Mutating a nanobody against FliS

The target is the flagellar secretion chaperone FliS from Eubacteriales: MALKNPYAKYANERVTTASPAELTLMLYEGAIKFCNIAKLDIEKGELGDAMGNVQKARKIIVELQSTLDFQYPVAKDFDIIYNYIFQLMVTANREHTVEAVDAILVELRELRDAWKQVMKAAKNPT

The starting nanobody, numbered sequentially along its chain: QVQLVESGGGLVQAGGSLRLSCAASGSLSGPLKMGWYRQAPGKQRELVAAIKYDGSTNYADSVKGRFTLSRDNAKNTVYLQMNSLKPEDTAVYYCNVYKLGNYWGQGTQVTVSS

In silico complex, binder last:
């Protein structure tokens, strides 16, 4: 059974014209956005909203993890990093601190940047 | 943006000890593997010691029992304690960090004289 795009309702027009690689990049950017909003929620003392936004980011990462193709050795690296991010999200939901959410953002930005390099290499094969 | 800062290399007599250190800084967090490689003149770069994210270690057979790899997670630093050094340990030692790609230090010379 093919997996549904969990974010069609957030970026439908871009999704319909995006390649699979571009869709993945958009998902990383969406997770980053939700975590940035969660930081603002914490600063305002709105911890329920913060937990909700971290959960939205978590759902994105769960979907990305479910689509990993383990025929490629690098998929194991992504899987390890996604599991680490889940642990950071547990910490953020327990501690309710900007610092804990920042730890998640560091990992998400590294994933996004690594994916941009994958996309760049695919556009310019030799 | 990963920056690797190596220190601790130098000249030492056979049987002596050196301690190499490598601090990873910049935007990298939670590397999957950190360790040391070495390259002697005219030879291929070879693994010396590595530590993975789960704490497991791997040593080259030629250094087992003499070299000890350790990690200070608070400082994001890995150390290589080199004991009972031999002239054949003479090489440029490179710090290596892996996370979705390899990052290398500039290398530090270790010279073991008889």
């Amino acid at each position: 059974m093919a997996l549904k795009n969990p974010y069609a309702k957030y970026a439908n027009e871009r999704v319909t014209t995006a390649s699979p690689a571009e869709l993945t990049l958009m998902l990383y950017e969406g997770a980053i956005k939700f975590c940035n909003i969660a930081k603002l929620d914490i600063e305002k003392g709105e911890l329920g909203d913060a937990m909700g936004n971290v959960q939205k980011a978590r759902k994105i990462i769960v979907e990305l993890q479910s689509t990993l193709d383990f025929q490629y050795p690098v998929a194991k690296d992504f899987d390890i990093i996604y599991n680490y991010i889940f642990q950071l999200m547990v910490t953020a939901n327990r501690e309710h601190t900007v610092e804990a959410v920042d730890a998640i953002l560091v990992e998400l930005r590294e994933l996004r940047d690594a994916w941009k390099q994958v996309m760049k290499a695919a556009k310019n094969p030799t | 943006q990963v920056q690797l800062v190596e220190s601790g290399g130098g000249l030492v007599q056979a049987g002596g000890s050196l301690r190499l250190s490598c601090a990873a800084s910049g935007s990298l967090s939670g590397p999957l593997k950190m360790g040391w490689y070495r390259q002697a003149p005219g030879k291929q770069r070879e693994l010396v010691a590595a530590i993975k994210y789960d704490g497991s270690t791997n040593y080259a057979d030629s250094v087992k029992g003499r070299f000890t790899l350790s990690r200070d997670n608070a400082k994001n630093t890995v150390y290589l304690q080199m004991n009972s050094l031999k002239p054949e340990d003479t090489a440029v030692y490179y710090c290596n960090v892996y996370k979705l790609g390899n990052y290398w230090g500039q290398g530090t010379q270790v010279t073991v004289s008889s």

All structures and outcomes here are computed, and none has been measured.

1. What happens with Tyr53→Trp, at a nanobody CDR2 residue resting against the target's Ile80? Predicted binding hardly changes, so the starting design remains the parent. Tryptophan meets the same isoleucine, and its larger ring seems to add nothing.

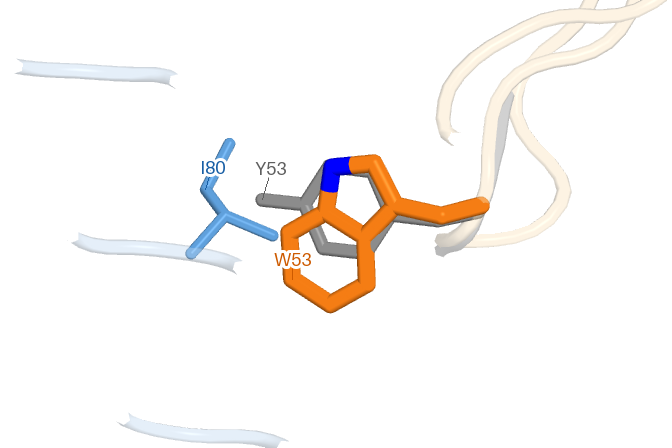
Tyr53→Trp beside the target's Ile80, with the old side chain gray, the new one orange and target residues blue. In every panel, a dashed line is a polar contact in that particular model; a bond that most other predictions lack is treated as absent in the text.

2. How does Ser29→Thr fare in CDR1, where serine's backbone hydrogen-bonds to the target's Glu110? It ranks level with the parent and is not kept. Threonine bonds to the target's Glu107 instead, apparently an even trade.

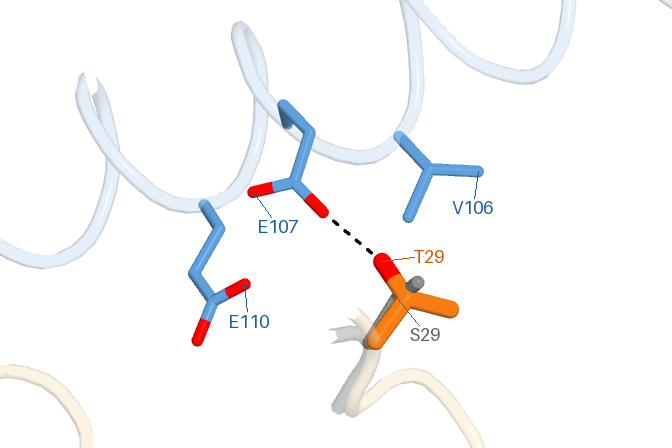
Ser29→Thr with the target's Val106, Glu107 and Glu110.

3. CDR3's Lys99 lies against the target's Ile81 and forms salt bridges with Glu107 and Glu110, so what does Lys99→Arg do? The ranking is about the same, and lysine stays. Arginine only grazes Glu110. Meanwhile the binder's Pro31 gains the target's Ile80 and Tyr84, and its Tyr53 hydrogen-bonds to the target's Asp77, which its Leu32 leaves. These gains may offset the lost salt bridges.

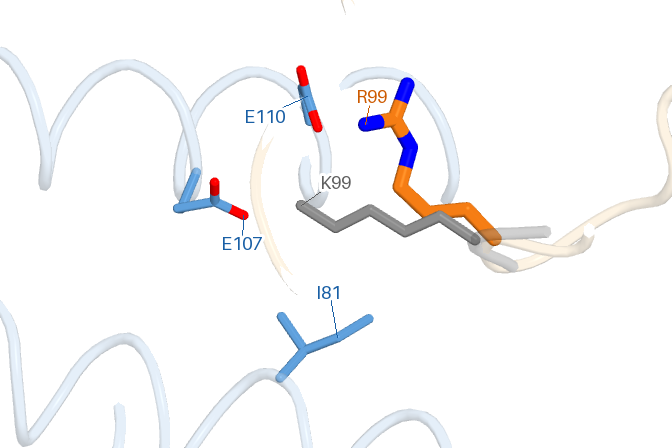
Lys99→Arg with the target's Ile81, Glu107 and Glu110.

4. What about Leu28→Ile + Leu32→Arg + Tyr98→Asp, when Leu28 brushes the target's Glu110, Leu32 covers its Asp77, Ile80 and Ile81, and Tyr98 leans on and hydrogen-bonds to Asp77? The variant is a poorer predicted binder and is dropped. It has no reliable placement on the target. Charge beside the isoleucines or repulsion from Asp77 could be responsible, but this round cannot separate the mutations.

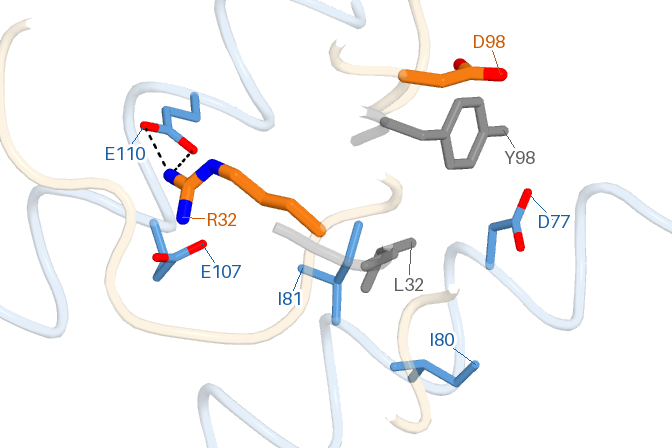
Leu32→Arg + Tyr98→Asp with the target's Asp77, Ile80, Ile81, Glu107 and Glu110.

5. What comes of Asn102→Asp, at a CDR3 position with no lasting target contact? It ranks better and becomes the parent. Aspartate makes no stable contact either, but the binder's Pro31, Tyr53 and Leu32 change partners as in round 3. That rearrangement came without a gain there, so the contacts do not fully explain this one.

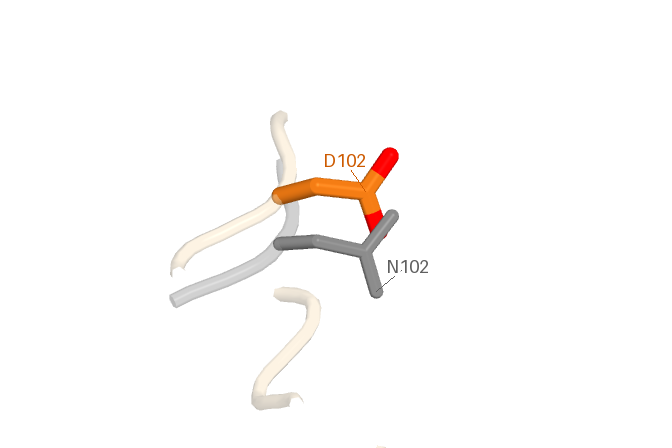
Asn102→Asp, with no target residue near enough to draw.

6. With Pro31 now nestled against the target's Ile80, Ile81 and Tyr84, what does Pro31→Arg bring? A large predicted loss follows, and proline stays. The binder no longer settles into a dependable pose, probably because a long, charged side chain suits this hydrophobic patch less than a compact ring does.

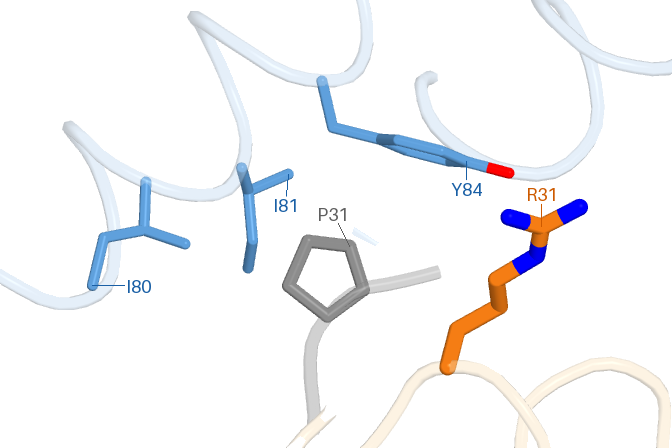
Pro31→Arg overlaid on the parent's pose, with the target's Ile80, Ile81 and Tyr84.

7. How does Leu100→Arg fare, where CDR3's leucine sits among the target's Asp77, Phe78, Ile81 and Ala114? It is predicted to bind far more weakly and is discarded. No convincing complex emerges. The site is largely nonpolar, so burying a charge there is likely costly.

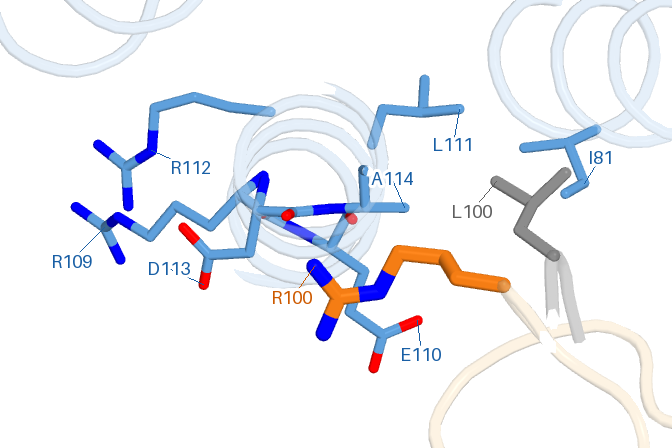
Leu100→Arg overlaid on the parent's pose, with target residues including Ile81, Glu110, Leu111 and Ala114.

8. And the opposite charge, Leu100→Asp, among those same neighbors? This too ranks far worse, leaving leucine in place. The pose is again uncertain. Aspartate presumably gives up hydrophobic packing while bringing a like charge near the target's Asp77.

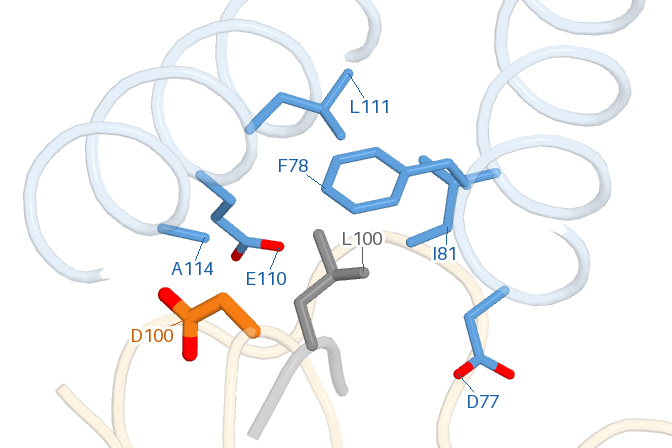
Leu100→Asp overlaid on the parent's pose, with target residues including Asp77, Phe78, Ile81 and Ala114.

9. In this parent Ser29 hydrogen-bonds to the target's Glu107, so what follows from Ser29→Lys? It is roughly a tie, and the parent stands. Lysine only skims Glu107, suggesting that a positive charge near the glutamates earns little without a steady salt bridge.

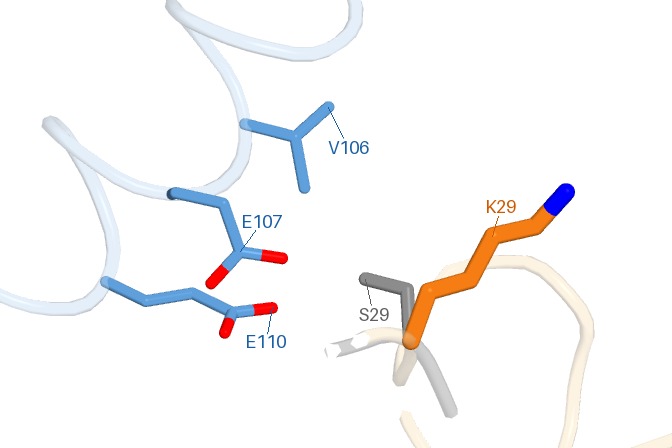
Ser29→Lys with the target's Val106, Glu107 and Glu110.

10. What does Gly30→Leu do, where glycine lightly touches the target's Tyr84 and Glu107? The result is far inferior by the score and is set aside. The binder cannot be placed with confidence. Leucine's branched side chain may fit badly here or disturb the CDR1 loop.

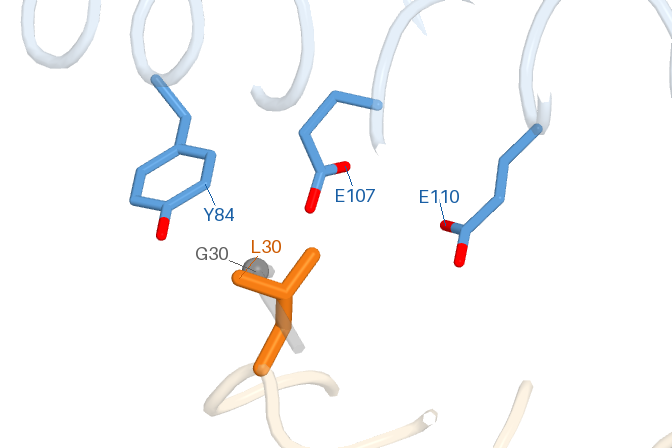
Gly30→Leu overlaid on the parent's pose, with the target's Tyr84, Glu107 and Glu110.

11. What is the effect of Tyr98→Ala, given tyrosine's packing and hydrogen bond with the target's Asp77? It makes a much poorer predicted binder, so tyrosine stays. Alanine holds no contact and the binder shifts, which suggests that the tyrosine helps fix its orientation.

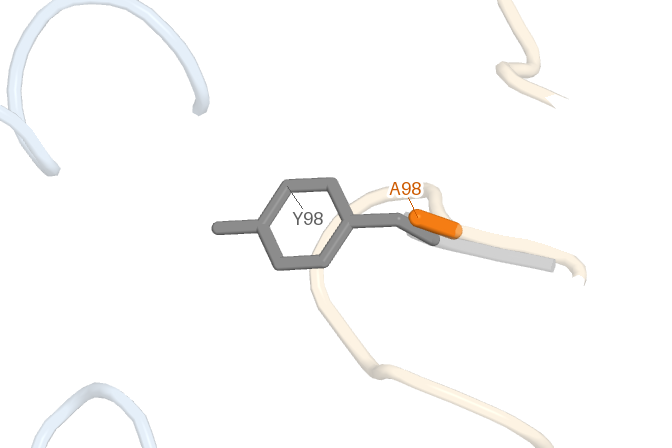
Tyr98→Ala, with the parent overlaid on the variant's pose and no target residue near enough to draw.

12. How about Met34→Leu, at a CDR1 residue without a steady target contact? This is a predicted gain and gives the next parent. Leucine also stays off the target, so contacts offer no explanation, though it might support the loop from within.

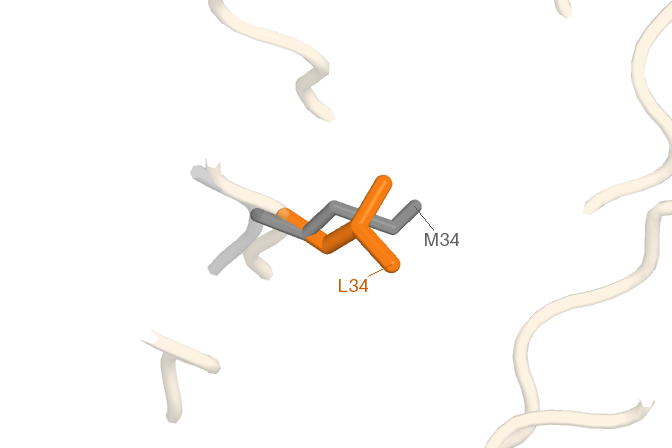
Met34→Leu, with no target residue near enough to draw.

13. What happens when Pro31→Trp replaces the ring lying on the target's Ile80, Ile81 and Tyr84? The variant ranks far worse and is dropped. Tryptophan finds no lasting contact and the pose moves. The binder's Leu32 meets the target's Asp77 and Ile81, while its Tyr53 loses the bond to Asp77. With arginine also disfavored, proline's size or rigidity probably matters beyond hydrophobicity.

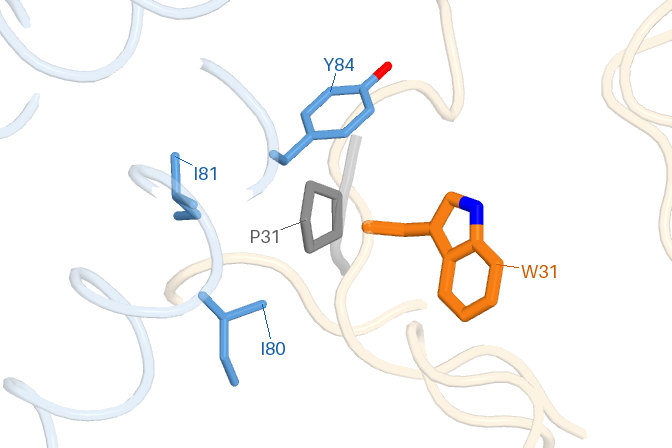
Pro31→Trp with the target's Ile80, Ile81 and Tyr84.

14. What comes of Thr57→Ile + Gly101→Val + Tyr103→Asp, at three positions lacking consistent target contact? The combination is predicted to bind more tightly and is carried forward. Val101 packs against the target's Ala114 and Gln117, and the binder's Gln1 gains a hydrogen bond to Gln117. Ile57 and Asp103 make no steady contact. Valine plausibly extends the nonpolar surface beside Leu100, but no mutation here can be credited alone.

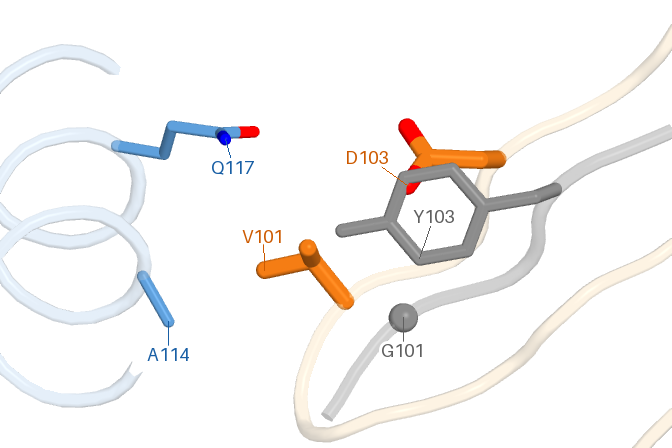
Gly101→Val + Tyr103→Asp with the target's Ala114 and Gln117.

15. Gly30 still just brushes the target's Tyr84 and Glu107, so how does Gly30→Arg do? Predicted binding is essentially unchanged, and glycine is retained. Arginine lies against Tyr84, the binder's Ser29 backbone bonds to the target's Glu110, and its Leu32 reaches the target's Asp77 and Ile80. However, its Pro31 leaves Ile80 and Ile81, and its Gln1 loses the bond to Gln117. These changes seem to cancel, and they suggest that bulk alone does not explain round 10.

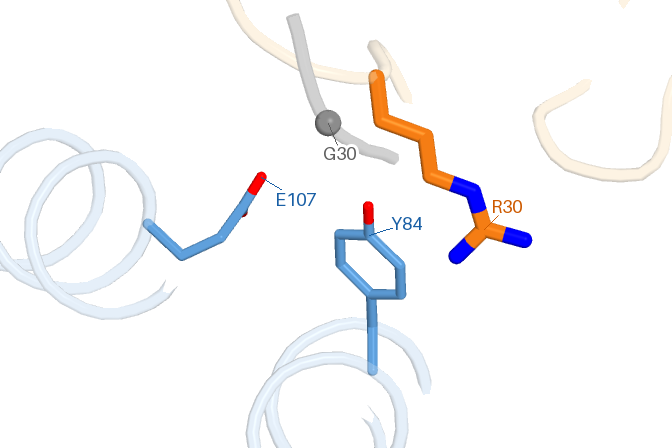
Gly30→Arg, with the parent overlaid on the variant's pose, beside the target's Tyr84 and Glu107.

16. What does Leu100→Tyr do in leucine's niche among the target's Asp77, Phe78, Ile81 and Ala114? It brings a large predicted loss and is not adopted. Tyrosine keeps the last three partners and swaps Asp77 for the target's Leu111. The binder's Gly30 backbone bonds to the target's Glu107, while Gln1's bond to the target's Gln117 disappears. The contacts hardly account for so steep a drop, though the longer, polar-tipped ring may fit poorly.

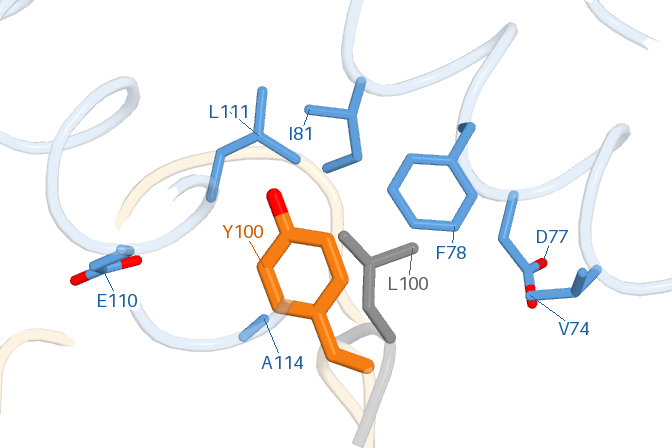
Leu100→Tyr with target residues including Asp77, Phe78, Ile81, Leu111 and Ala114.

17. What about Ser29→Asn + Pro31→Phe + Tyr53→Gly, when Ser29 bonds to the target's Glu107, Pro31 covers its Ile80, Ile81 and Tyr84, and Tyr53 touches Ile80 and bonds to Asp77? The variant is far inferior by the score, and the parent stands. Asn29 only grazes Tyr84, Glu107 and Glu110, while Phe31 and Gly53 lose hold of the target. The binder's Leu32 moves onto Asp77, Ile80 and Ile81, apparently without making up the difference. Earlier rounds make the loss of proline a suspect, but all three mutations could contribute.

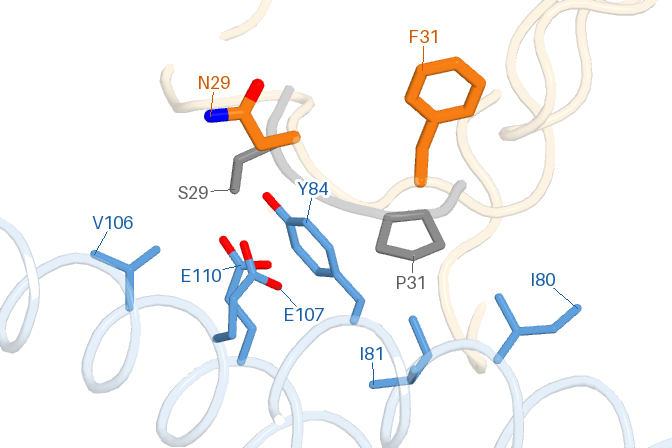
Ser29→Asn + Pro31→Phe with target residues including Ile80, Ile81, Tyr84, Glu107 and Glu110.

The best design is the parent from round 14, which carries Met34→Leu + Thr57→Ile + Gly101→Val + Asn102→Asp + Tyr103→Asp. It is a far better predicted binder than the start, and its interface is modelled with confidence.

Its sequence: QVQLVESGGGLVQAGGSLRLSCAASGSLSGPLKLGWYRQAPGKQRELVAAIKYDGSINYADSVKGRFTLSRDNAKNTVYLQMNSLKPEDTAVYYCNVYKLVDDWGQGTQVTVSS

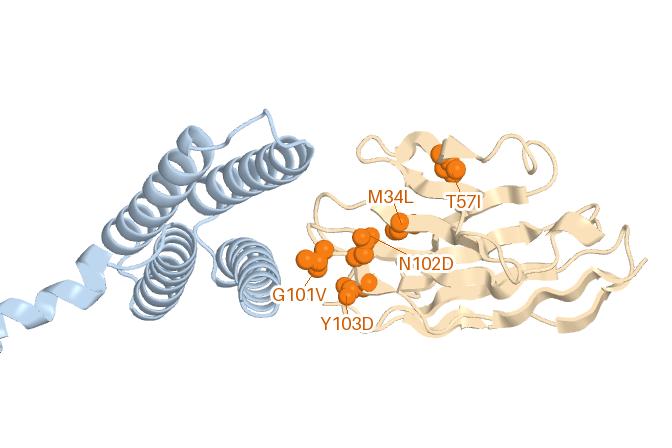
The final complex, with the target pale blue, the binder pale orange and side chains that differ from the start as orange spheres.

So what does FliS want from a binder? The predictions favor compact nonpolar side chains against its helices: the binder's Pro31 on the target's Ile80, Ile81 and Tyr84, and its Leu100 among the target's Phe78, Ile81 and Ala114. They also favor the binder's Tyr98, which both packs against and hydrogen-bonds to the target's Asp77. Val101 may usefully extend the interface to the target's Gln117, and Leu34 and Asp102 are preferred without steady contact.

The binder's Tyr53, on the target's Asp77 and Ile80, and its Ser29 and Lys99, facing the target's glutamates, tolerate similar replacements with no predicted gain. The predictions argue against a charge or tyrosine at binder position 100, arginine or tryptophan at 31, leucine at 30, and trimming Tyr98 to alanine.